Mutating a nanobody against an actinomycete FHA domain

The starting design is a nanobody (VHH) that sits, mostly by way of its CDR3, against a patch of loops on an FHA domain-containing protein from Actinomycetota. The structures and binding effects described here are a prediction model's plausible estimates, and none has been measured.

Target sequence: MASLEIEGVEQTIDLQDKTEHTLGRMDSASHSYPDVDLNPFNAADAGVSRRHAKITRLGEDRYYVMDLSSTNYTFVNGEQLEPFEPKVLTDGDEILLGTLKLFFRA

Starting nanobody: QVQLVESGGGSVQAGGSLRLSCAASGYTDGIKIMGWFRQAPGKEREGVAALRTSDGKTYYADSVKGRFTVSLDNAKNTVYLQMNSLKPEDTALYYCAALFAYLSGSLSAKYYLYWGQGTQVTVSA

Predicted starting complex, target first:
């Protein structure tokens, strides 16, 4: 079962409810409604965009992350992603949304 | 724009029961967790119960397990807290809160950004 750990947070975010999850900051004024709202985790201070990245499960247990043309980029294990280009995720991968550090768990 | 409105608070003798309601309005489709919290005078706000909207899984603080039940009416976007076998230490202002991520097992108030104004529960000895 896929989940996200957040650096400094004991709890994890469950990704089981859907095959696609948009990650970002919810903001009703701009009509931003990501599948996972990261505001509770200081996402604004970390430079997380309202629509920052998307994690998708394709087929069996293959997971991909894609940057959604974020202002402060998405990095996987230190590698900056090209916008809209899928990157395969494996257990333990570090995902950086701006300066917000997450870890993928398969 | 999410608005949460609690109701059902009141005064009751120890051993009694109350049922609290929290009606959600505005952008409700994205709510992932509905939680109940309480705050007694001079104390910090503490988690009481929570319910995941995707599968109805519930979480309870140890102090209320077996006495309180949280439930959801999807048609009314309303979460309930049935409080049985009430004790004087349950006296508090009870708040409803919403979370827009499926955070595992969290009864920590610091991750909830959307709150109602609260409803008072008073339990006399």
């Amino acid at each position: 079962m896929a989940s996200l750990e957040i650096e400094g947070v004991e709890q994890t975010i469950d990704l089981q409810d859907k095959t696609e999850h948009t990650l970002g900051r919810m903001d009703s004024a701009s009509h931003s409604y990501p599948d996972v709202d990261l505001n509770p985790f200081n996402a604004a201070d970390a430079g997380v965009s309202r629509r920052h990245a998307k994690i998708t499960r394709l087929g069996e247990d293959r997971y991909y992350v894609m940057d959604l043309s974020s202002t402060n980029y998405t990095f996987v294990n230190g590698e900056q992603l090209e916008p809209f280009e899928p990157k395969v995720l494996t257990d333990g991968d570090e995902i950086l949304l701006g300066t917000l550090k997450l870890f993928f768990r398969a | 724009q999410v608005q949460l409105v609690e109701s059902g608070g009141g005064s009751v003798q120890a051993g009694g029961s109350l049922r609290l309601s929290c009606a959600a309005s505005g952008y409700t489709d994205g709510i992932k967790i509905m939680g109940w919290f309480r705050q007694a005078p001079g104390k910090e706000r503490e988690g009481v119960a929570a319910l995941r909207t995707s599968d109805g899984k519930t979480y309870y603080a140890d102090s209320v397990k077996g006495r309180f039940t949280v439930s959801l009416d999807n048609a009314k976007n309303t979460v309930y807290l049935q409080m049985n076998s009430l004790k004087p230490e349950d006296t508090a202002l009870y708040y409803c809160a919403a979370l827009f991520a499926y955070l595992s097992g969290s009864l920590s108030a610091k991750y909830y950004l959307y709150w109602g104004q609260g409803t008072q529960v008073t339990v006399s000895a």

Residues are numbered sequentially along each chain, without an antibody numbering scheme. CDR3 pairs its main chain with the target's, hydrogen bonding from F100 to target D37, from Y102 to target D14 and from S104 to target T12. Its side chains cover the surrounding surface. F100 rests against target M26 and D37, Y102 against target D17, and L103 against target Q11 and F41. Further along, Y111 covers target V9, P40 and F41, L113 meets target N39 and P40, and Y114 reaches target M26.

Outside CDR3, Y27 of CDR1 lies against target M26 and Y33, R52 of CDR2 forms a salt bridge with target D14, and the framework's Q1 touches target S28. Each trial makes one mutation in the best design so far, called the parent.

1. F100V, in CDR3, is predicted to be very harmful. The parent's phenylalanine lies against target M26 and D37 while its backbone bonds to D37, but the valine variant cannot be placed on the target with confidence. Methionine is a good partner for an aromatic face, and a short, beta-branched side chain probably cannot cover it as the ring does. The starting design remains the parent.

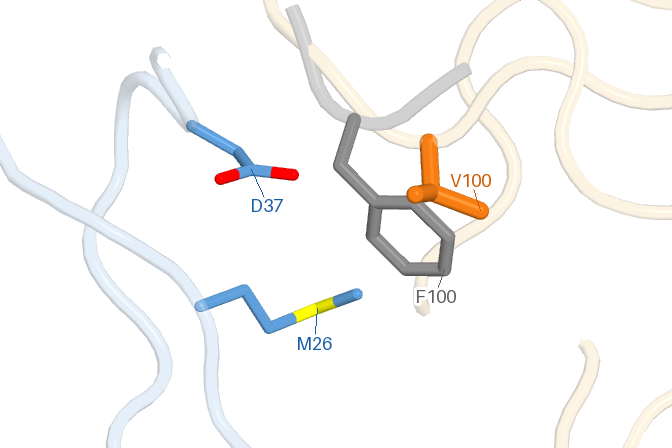
F100V beside target M26 and D37, with the old side chain in gray, the new one in orange and target residues in blue. In every panel, a dashed line is a polar contact in that particular model; only those that persist from model to model count as bonds in the text.

2. With L103V, also in CDR3, predicted affinity decreases sharply. Leucine reaches target Q11 and F41, giving that aromatic ring a nonpolar neighbour. Valine is a carbon shorter and may fall short of it, although the variant has no reliable pose in which to check. The mutation is dropped.

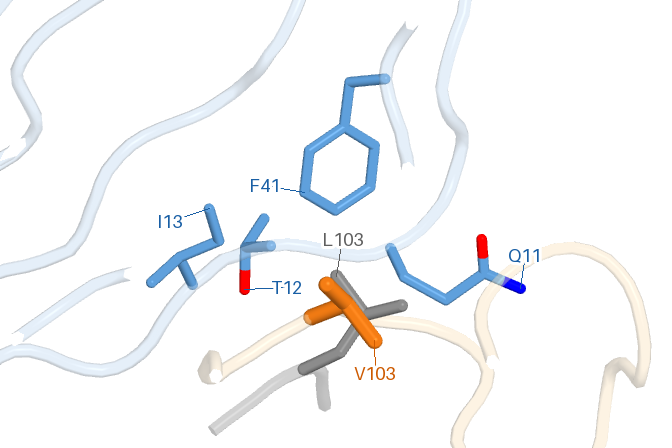
L103V, with the variant laid onto the earlier design's pose, near target Q11, T12, I13 and F41.

3. Y102T, in CDR3, is predicted to be harmless, leaving affinity about where it was. Threonine keeps the main-chain hydrogen bond to target D14 and leans on that residue, whereas the tyrosine leaned on target D17. The nanobody's K32 also gains a salt bridge with D17. The ring therefore looks dispensable, perhaps because the backbone does most of the work here. With no clear gain, the parent is unchanged.

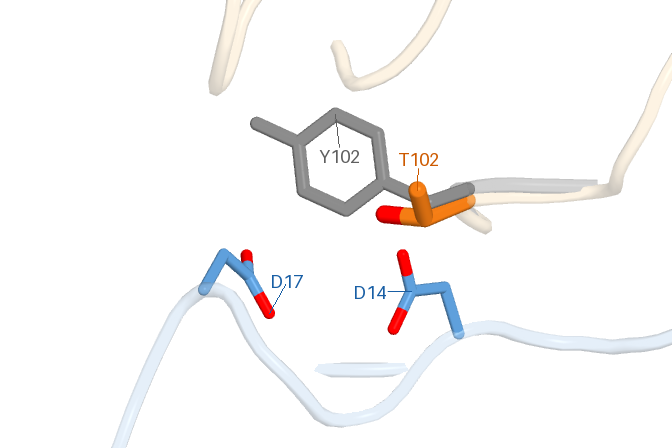
Y102T with target D14 and D17.

4. A101S, in CDR3, is expected to enhance affinity. Alanine only grazes target V36 and D37, and serine remains in light contact while also brushing target I13 and F41. Such faint contacts do not really explain the gain, though a small hydroxyl could suit a spot so close to the paired main chains. The mutation is carried forward in the new parent.

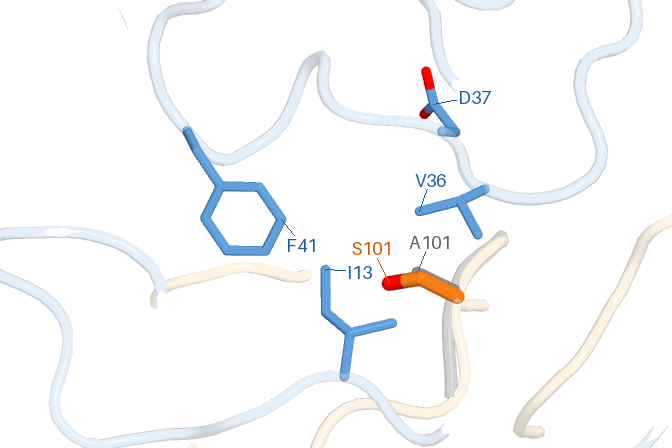
A101S among target I13, V36, D37 and F41.

5. Y102N, made alongside S101, is predicted to be helpful. In this parent the tyrosine touches target D14 and D17. Asparagine stays against D14, keeps the backbone bond to it and lets go of D17. Its neighbours adjust: S101 now hydrogen bonds to the backbone of target D37, and L103 gains contact with target T12. Further out, hydrogen bonds are lost from the nanobody's Q1 to target S28 and from its K32 to the backbone of target D35. A smaller polar residue may let the centre of CDR3 seat better, outweighing those losses. The parent now carries A101S and Y102N.

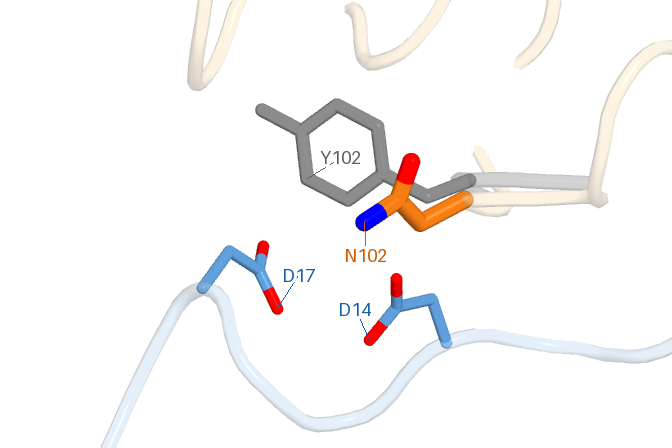
Y102N with target D14 and D17.

6. Y111D, later in CDR3, is expected to reduce affinity greatly. Tyrosine spreads across target V9, P40 and F41, and with aspartate no dependable arrangement of the complex emerges. That patch is nonpolar, so the likely cost is both the missing ring and a carboxylate that would have to shed water with nothing to pair with. Y111 stays.

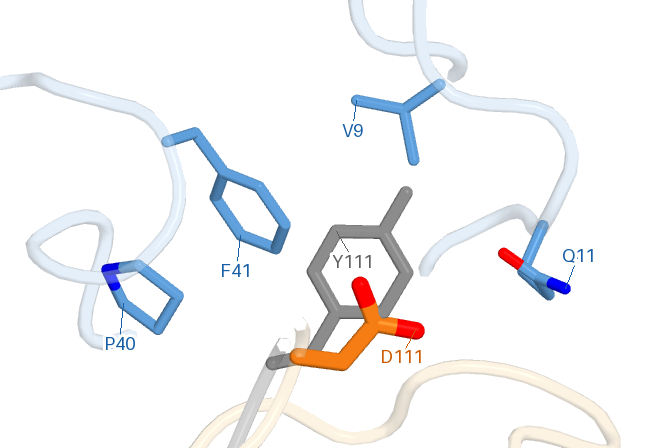
Y111D facing target V9, Q11, P40 and F41.

7. Predicted affinity decreases with L103F. Phenylalanine retains the leucine's contacts with target Q11, T12 and F41 and even adds target V9, so lost contact is not the explanation. A rigid, flat ring may simply fit this space less comfortably than leucine. Touching more of the target does not guarantee a better design, and the parent keeps L103.

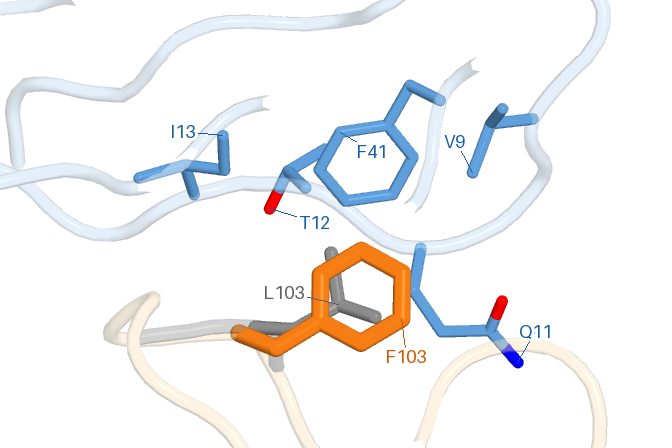
L103F among target V9, Q11, T12, I13 and F41.

8. Y111V is predicted to be harmful. Where tyrosine covers target V9, P40 and F41, valine only skims P40 and F41, and the nanobody's L103 loses its contact with target T12. The penalty is milder than with aspartate, which suggests that nonpolar character counts for something here but cannot replace the ring's reach. The variant is set aside.

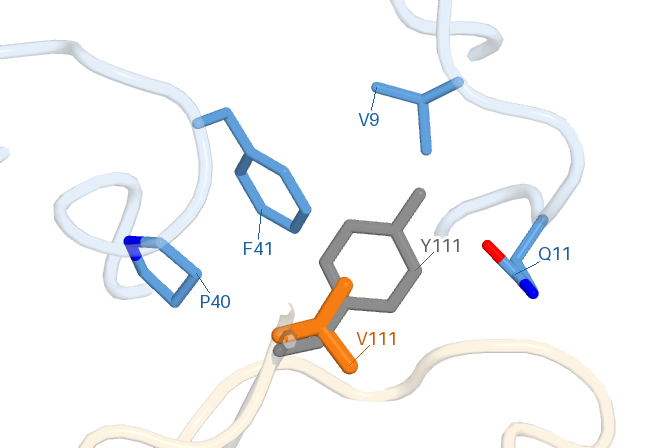
Y111V facing target V9, Q11, P40 and F41.

9. F100M brings a large decrease in predicted affinity. Methionine meets target M26 and D37 just as phenylalanine does, and the backbone bond to D37 survives, so the contacts do not account for the drop. One possibility is that a flexible chain offers less flat surface and costs more to hold still than a ring. F100 is retained.

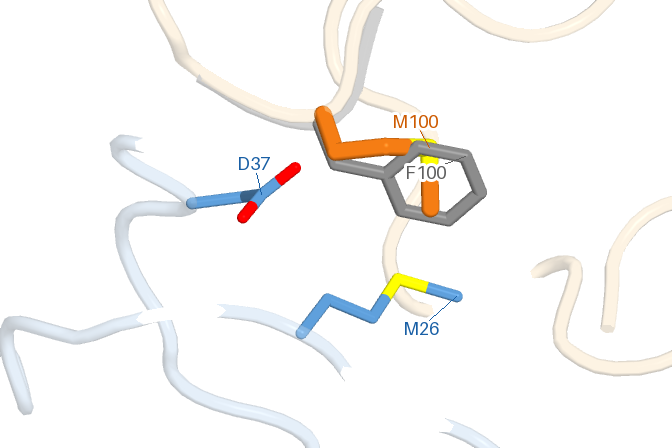
F100M beside target M26 and D37.

10. L103V, now tried in the parent carrying S101 and N102, is expected to reduce affinity. This time there is a pose to inspect: valine holds on to target Q11 but loses T12 and F41. The nanobody's F100 also slips off target D37, while its Y111 moves against target Q11 and hydrogen bonds to it, apparently without making up the difference. Valine loses on both backgrounds, consistent with a need for leucine's length, and is again dropped.

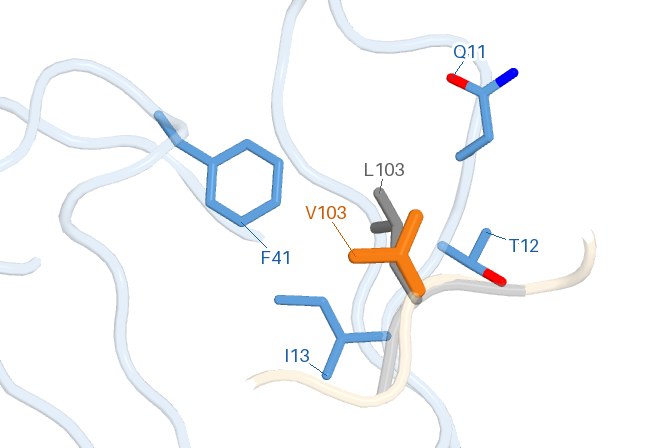
L103V near target Q11, T12, I13 and F41.

11. L113I, near the end of CDR3, is predicted to be harmful. Both isomers lie against target N39 and P40, so the contacts show no cause. Since size and greasiness are nearly identical, shape is the likely difference: moving the branch next to the backbone may spoil the fit against the proline or constrain the loop. Leucine stays.

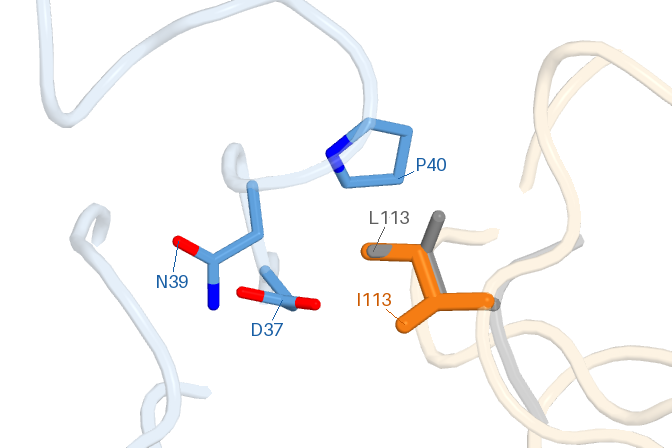
L113I with target D37, N39 and P40.

12. L113V is expected to reduce affinity substantially. Valine gives up the leucine's close fit to target N39 and P40, making only glancing contact with target M26, D37 and P40. Elsewhere Y111 gains a hydrogen bond to target Q11, and L103 parts from target T12. Valine branches like isoleucine but is shorter, which plausibly explains the heavier penalty. The parent is unchanged.

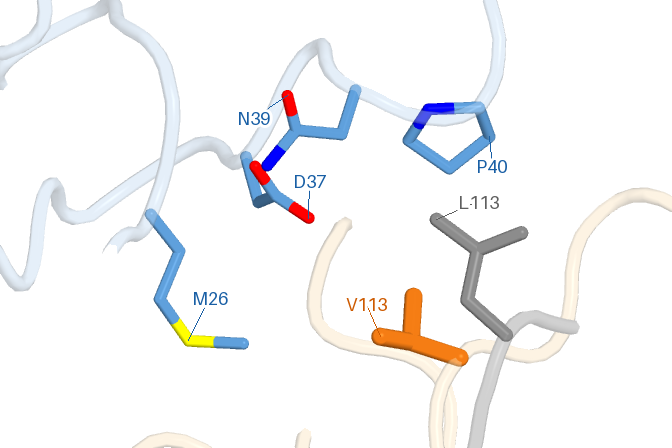
L113V with target M26, D37, N39 and P40.

13. In CDR1, Y27L decreases predicted affinity. Tyrosine spans target M26 and Y33, whereas leucine reaches only Y33. In the parent, the target's methionine has the nanobody's Y27, F100 and Y114 rings around it, and taking one away probably leaves it less well enclosed. Y27 is kept.

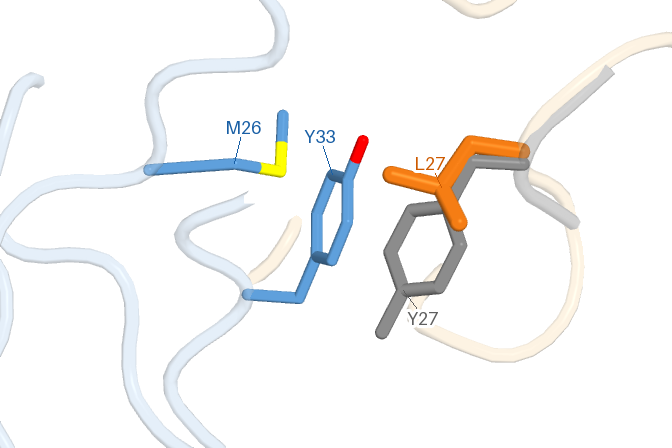
Y27L beside target M26 and Y33.

14. Y111R is predicted to be strongly harmful. The tyrosine's seat on target V9, P40 and F41 gives way to a complex too uncertain to interpret. Arginine has ample length, but it ends in a charged, well-hydrated group. With both aspartate and arginine faring worse than valine, this nonpolar patch seems to tolerate charge of either sign poorly. The mutation is discarded.

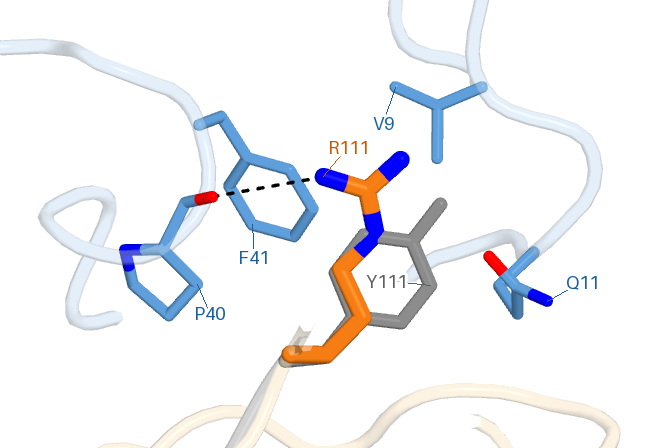
Y111R facing target V9, Q11, P40 and F41.

15. Y114F, at the end of CDR3, is expected to reduce affinity. Either ring rests against target M26, and the tyrosine shows no hydrogen bond to the target, so the contacts leave this result unexplained. The hydroxyl might help through solvent or by steadying the nanobody's own loop, but that is conjecture. The parent retains Y114.

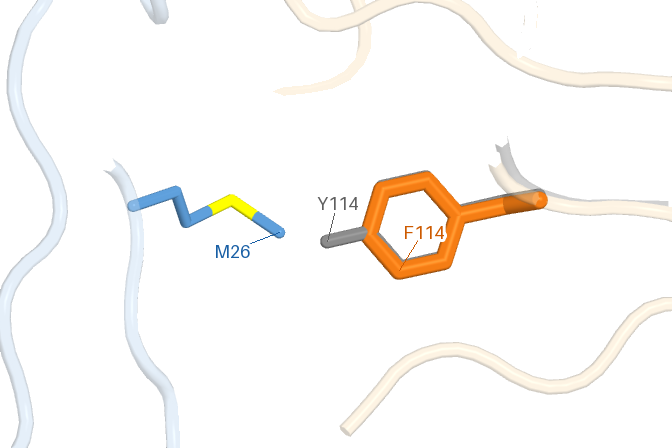
Y114F beside target M26.

16. Predicted affinity decreases steeply with L113F. The ring still meets target N39 and P40, as leucine does, but the nanobody's Y111 loses its contact with P40. Positions 111 and 113 share this proline, so extra bulk at one probably crowds the other away from it. The variant is not taken forward.

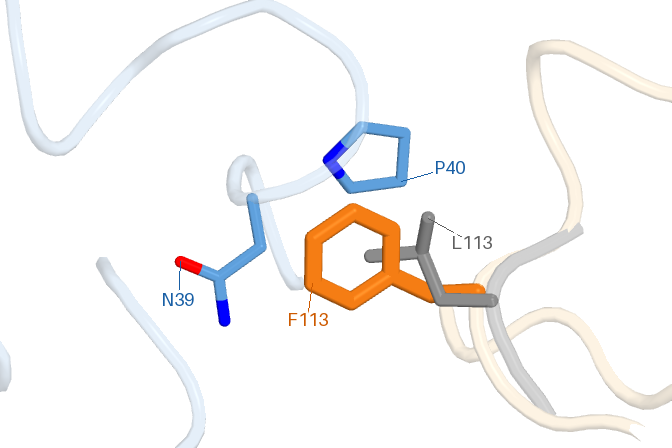
L113F with target N39 and P40.

17. F100W is predicted to be harmful. Tryptophan keeps the contact with target M26 and the backbone bond to target D37, but no longer nestles against D37 as phenylalanine does. L103 also loses target T12, while Y111 picks up a hydrogen bond to target Q11. The setback is smaller than with valine or methionine, suggesting that the site prefers an aromatic ring but that the larger indole disturbs the loop's seating. F100 stays.

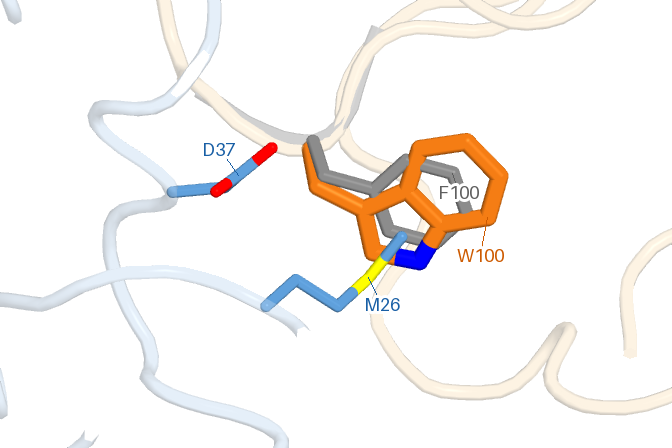
F100W beside target M26 and D37.

18. L113Y is expected to reduce affinity by a wide margin. Tyrosine preserves the leucine's contacts with target N39 and P40, yet the nanobody's Y111 again comes away from P40. This repeats the pattern seen with phenylalanine and points to the bulk of the ring, with the hydroxyl offering no rescue. The parent stands.

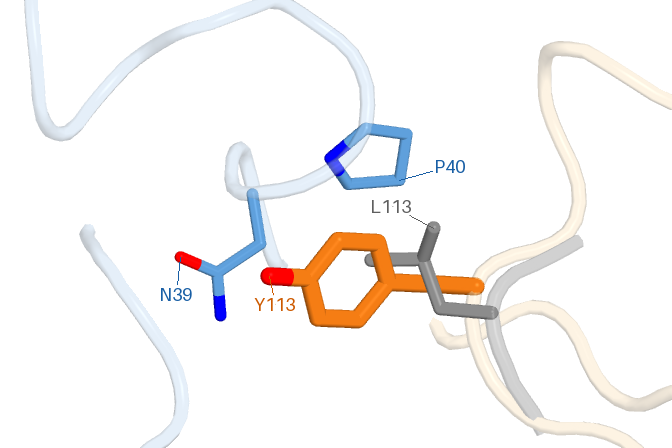
L113Y with target N39 and P40.

The best design overall is the one from trial 5, carrying A101S and Y102N. Its predicted binding is far better than that of the starting nanobody, and its interface is modelled with confidence.

Final nanobody: QVQLVESGGGSVQAGGSLRLSCAASGYTDGIKIMGWFRQAPGKEREGVAALRTSDGKTYYADSVKGRFTVSLDNAKNTVYLQMNSLKPEDTALYYCAALFSNLSGSLSAKYYLYWGQGTQVTVSA

The original aromatic and leucine contacts remain, as do the main-chain pairing and the salt bridge from R52 to target D14. In addition, S101 hydrogen bonds to the backbone of target D37, L103 touches target T12, and the nanobody's K32 forms a salt bridge with target D17, although it also lies near the like charge of target K18.

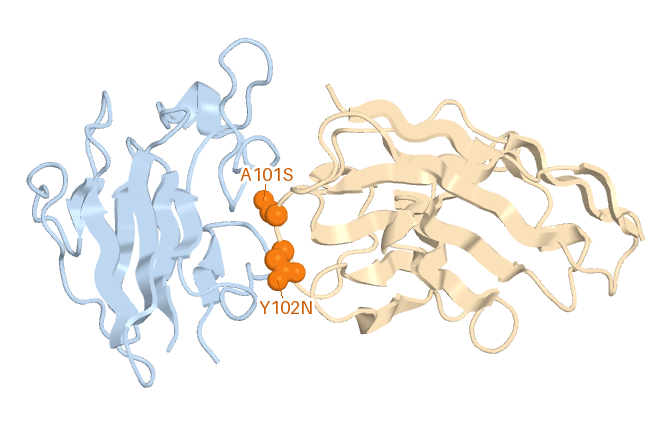
The whole final complex, with the target in pale blue, the nanobody in pale orange and the side chains changed by A101S and Y102N as orange spheres.

For this target, the predictions favor a CDR3 that pairs its backbone with target T12, D14 and D37 and fits nonpolar side chains closely to the surface nearby. Around target M26 they favor aromatic rings, with phenylalanine at binder position 100 and tyrosine at 27 and 114. On the patch formed by target V9, P40 and F41, they favor tyrosine at binder position 111, flanked by leucines at 103 and 113. The gains come from small polar residues between these anchors, serine at 101 and then asparagine at 102, while the binder's R52 and K32 complement the acidic target D14 and D17.

The predictions argue against charge at binder position 111, shortening to valine at 100, 103, 111 or 113, and added bulk at 100, 103 and especially 113. Even L113I and Y114F lower predicted affinity, so the anchors appear to need their particular side chains, and a chemically similar replacement should not be assumed safe.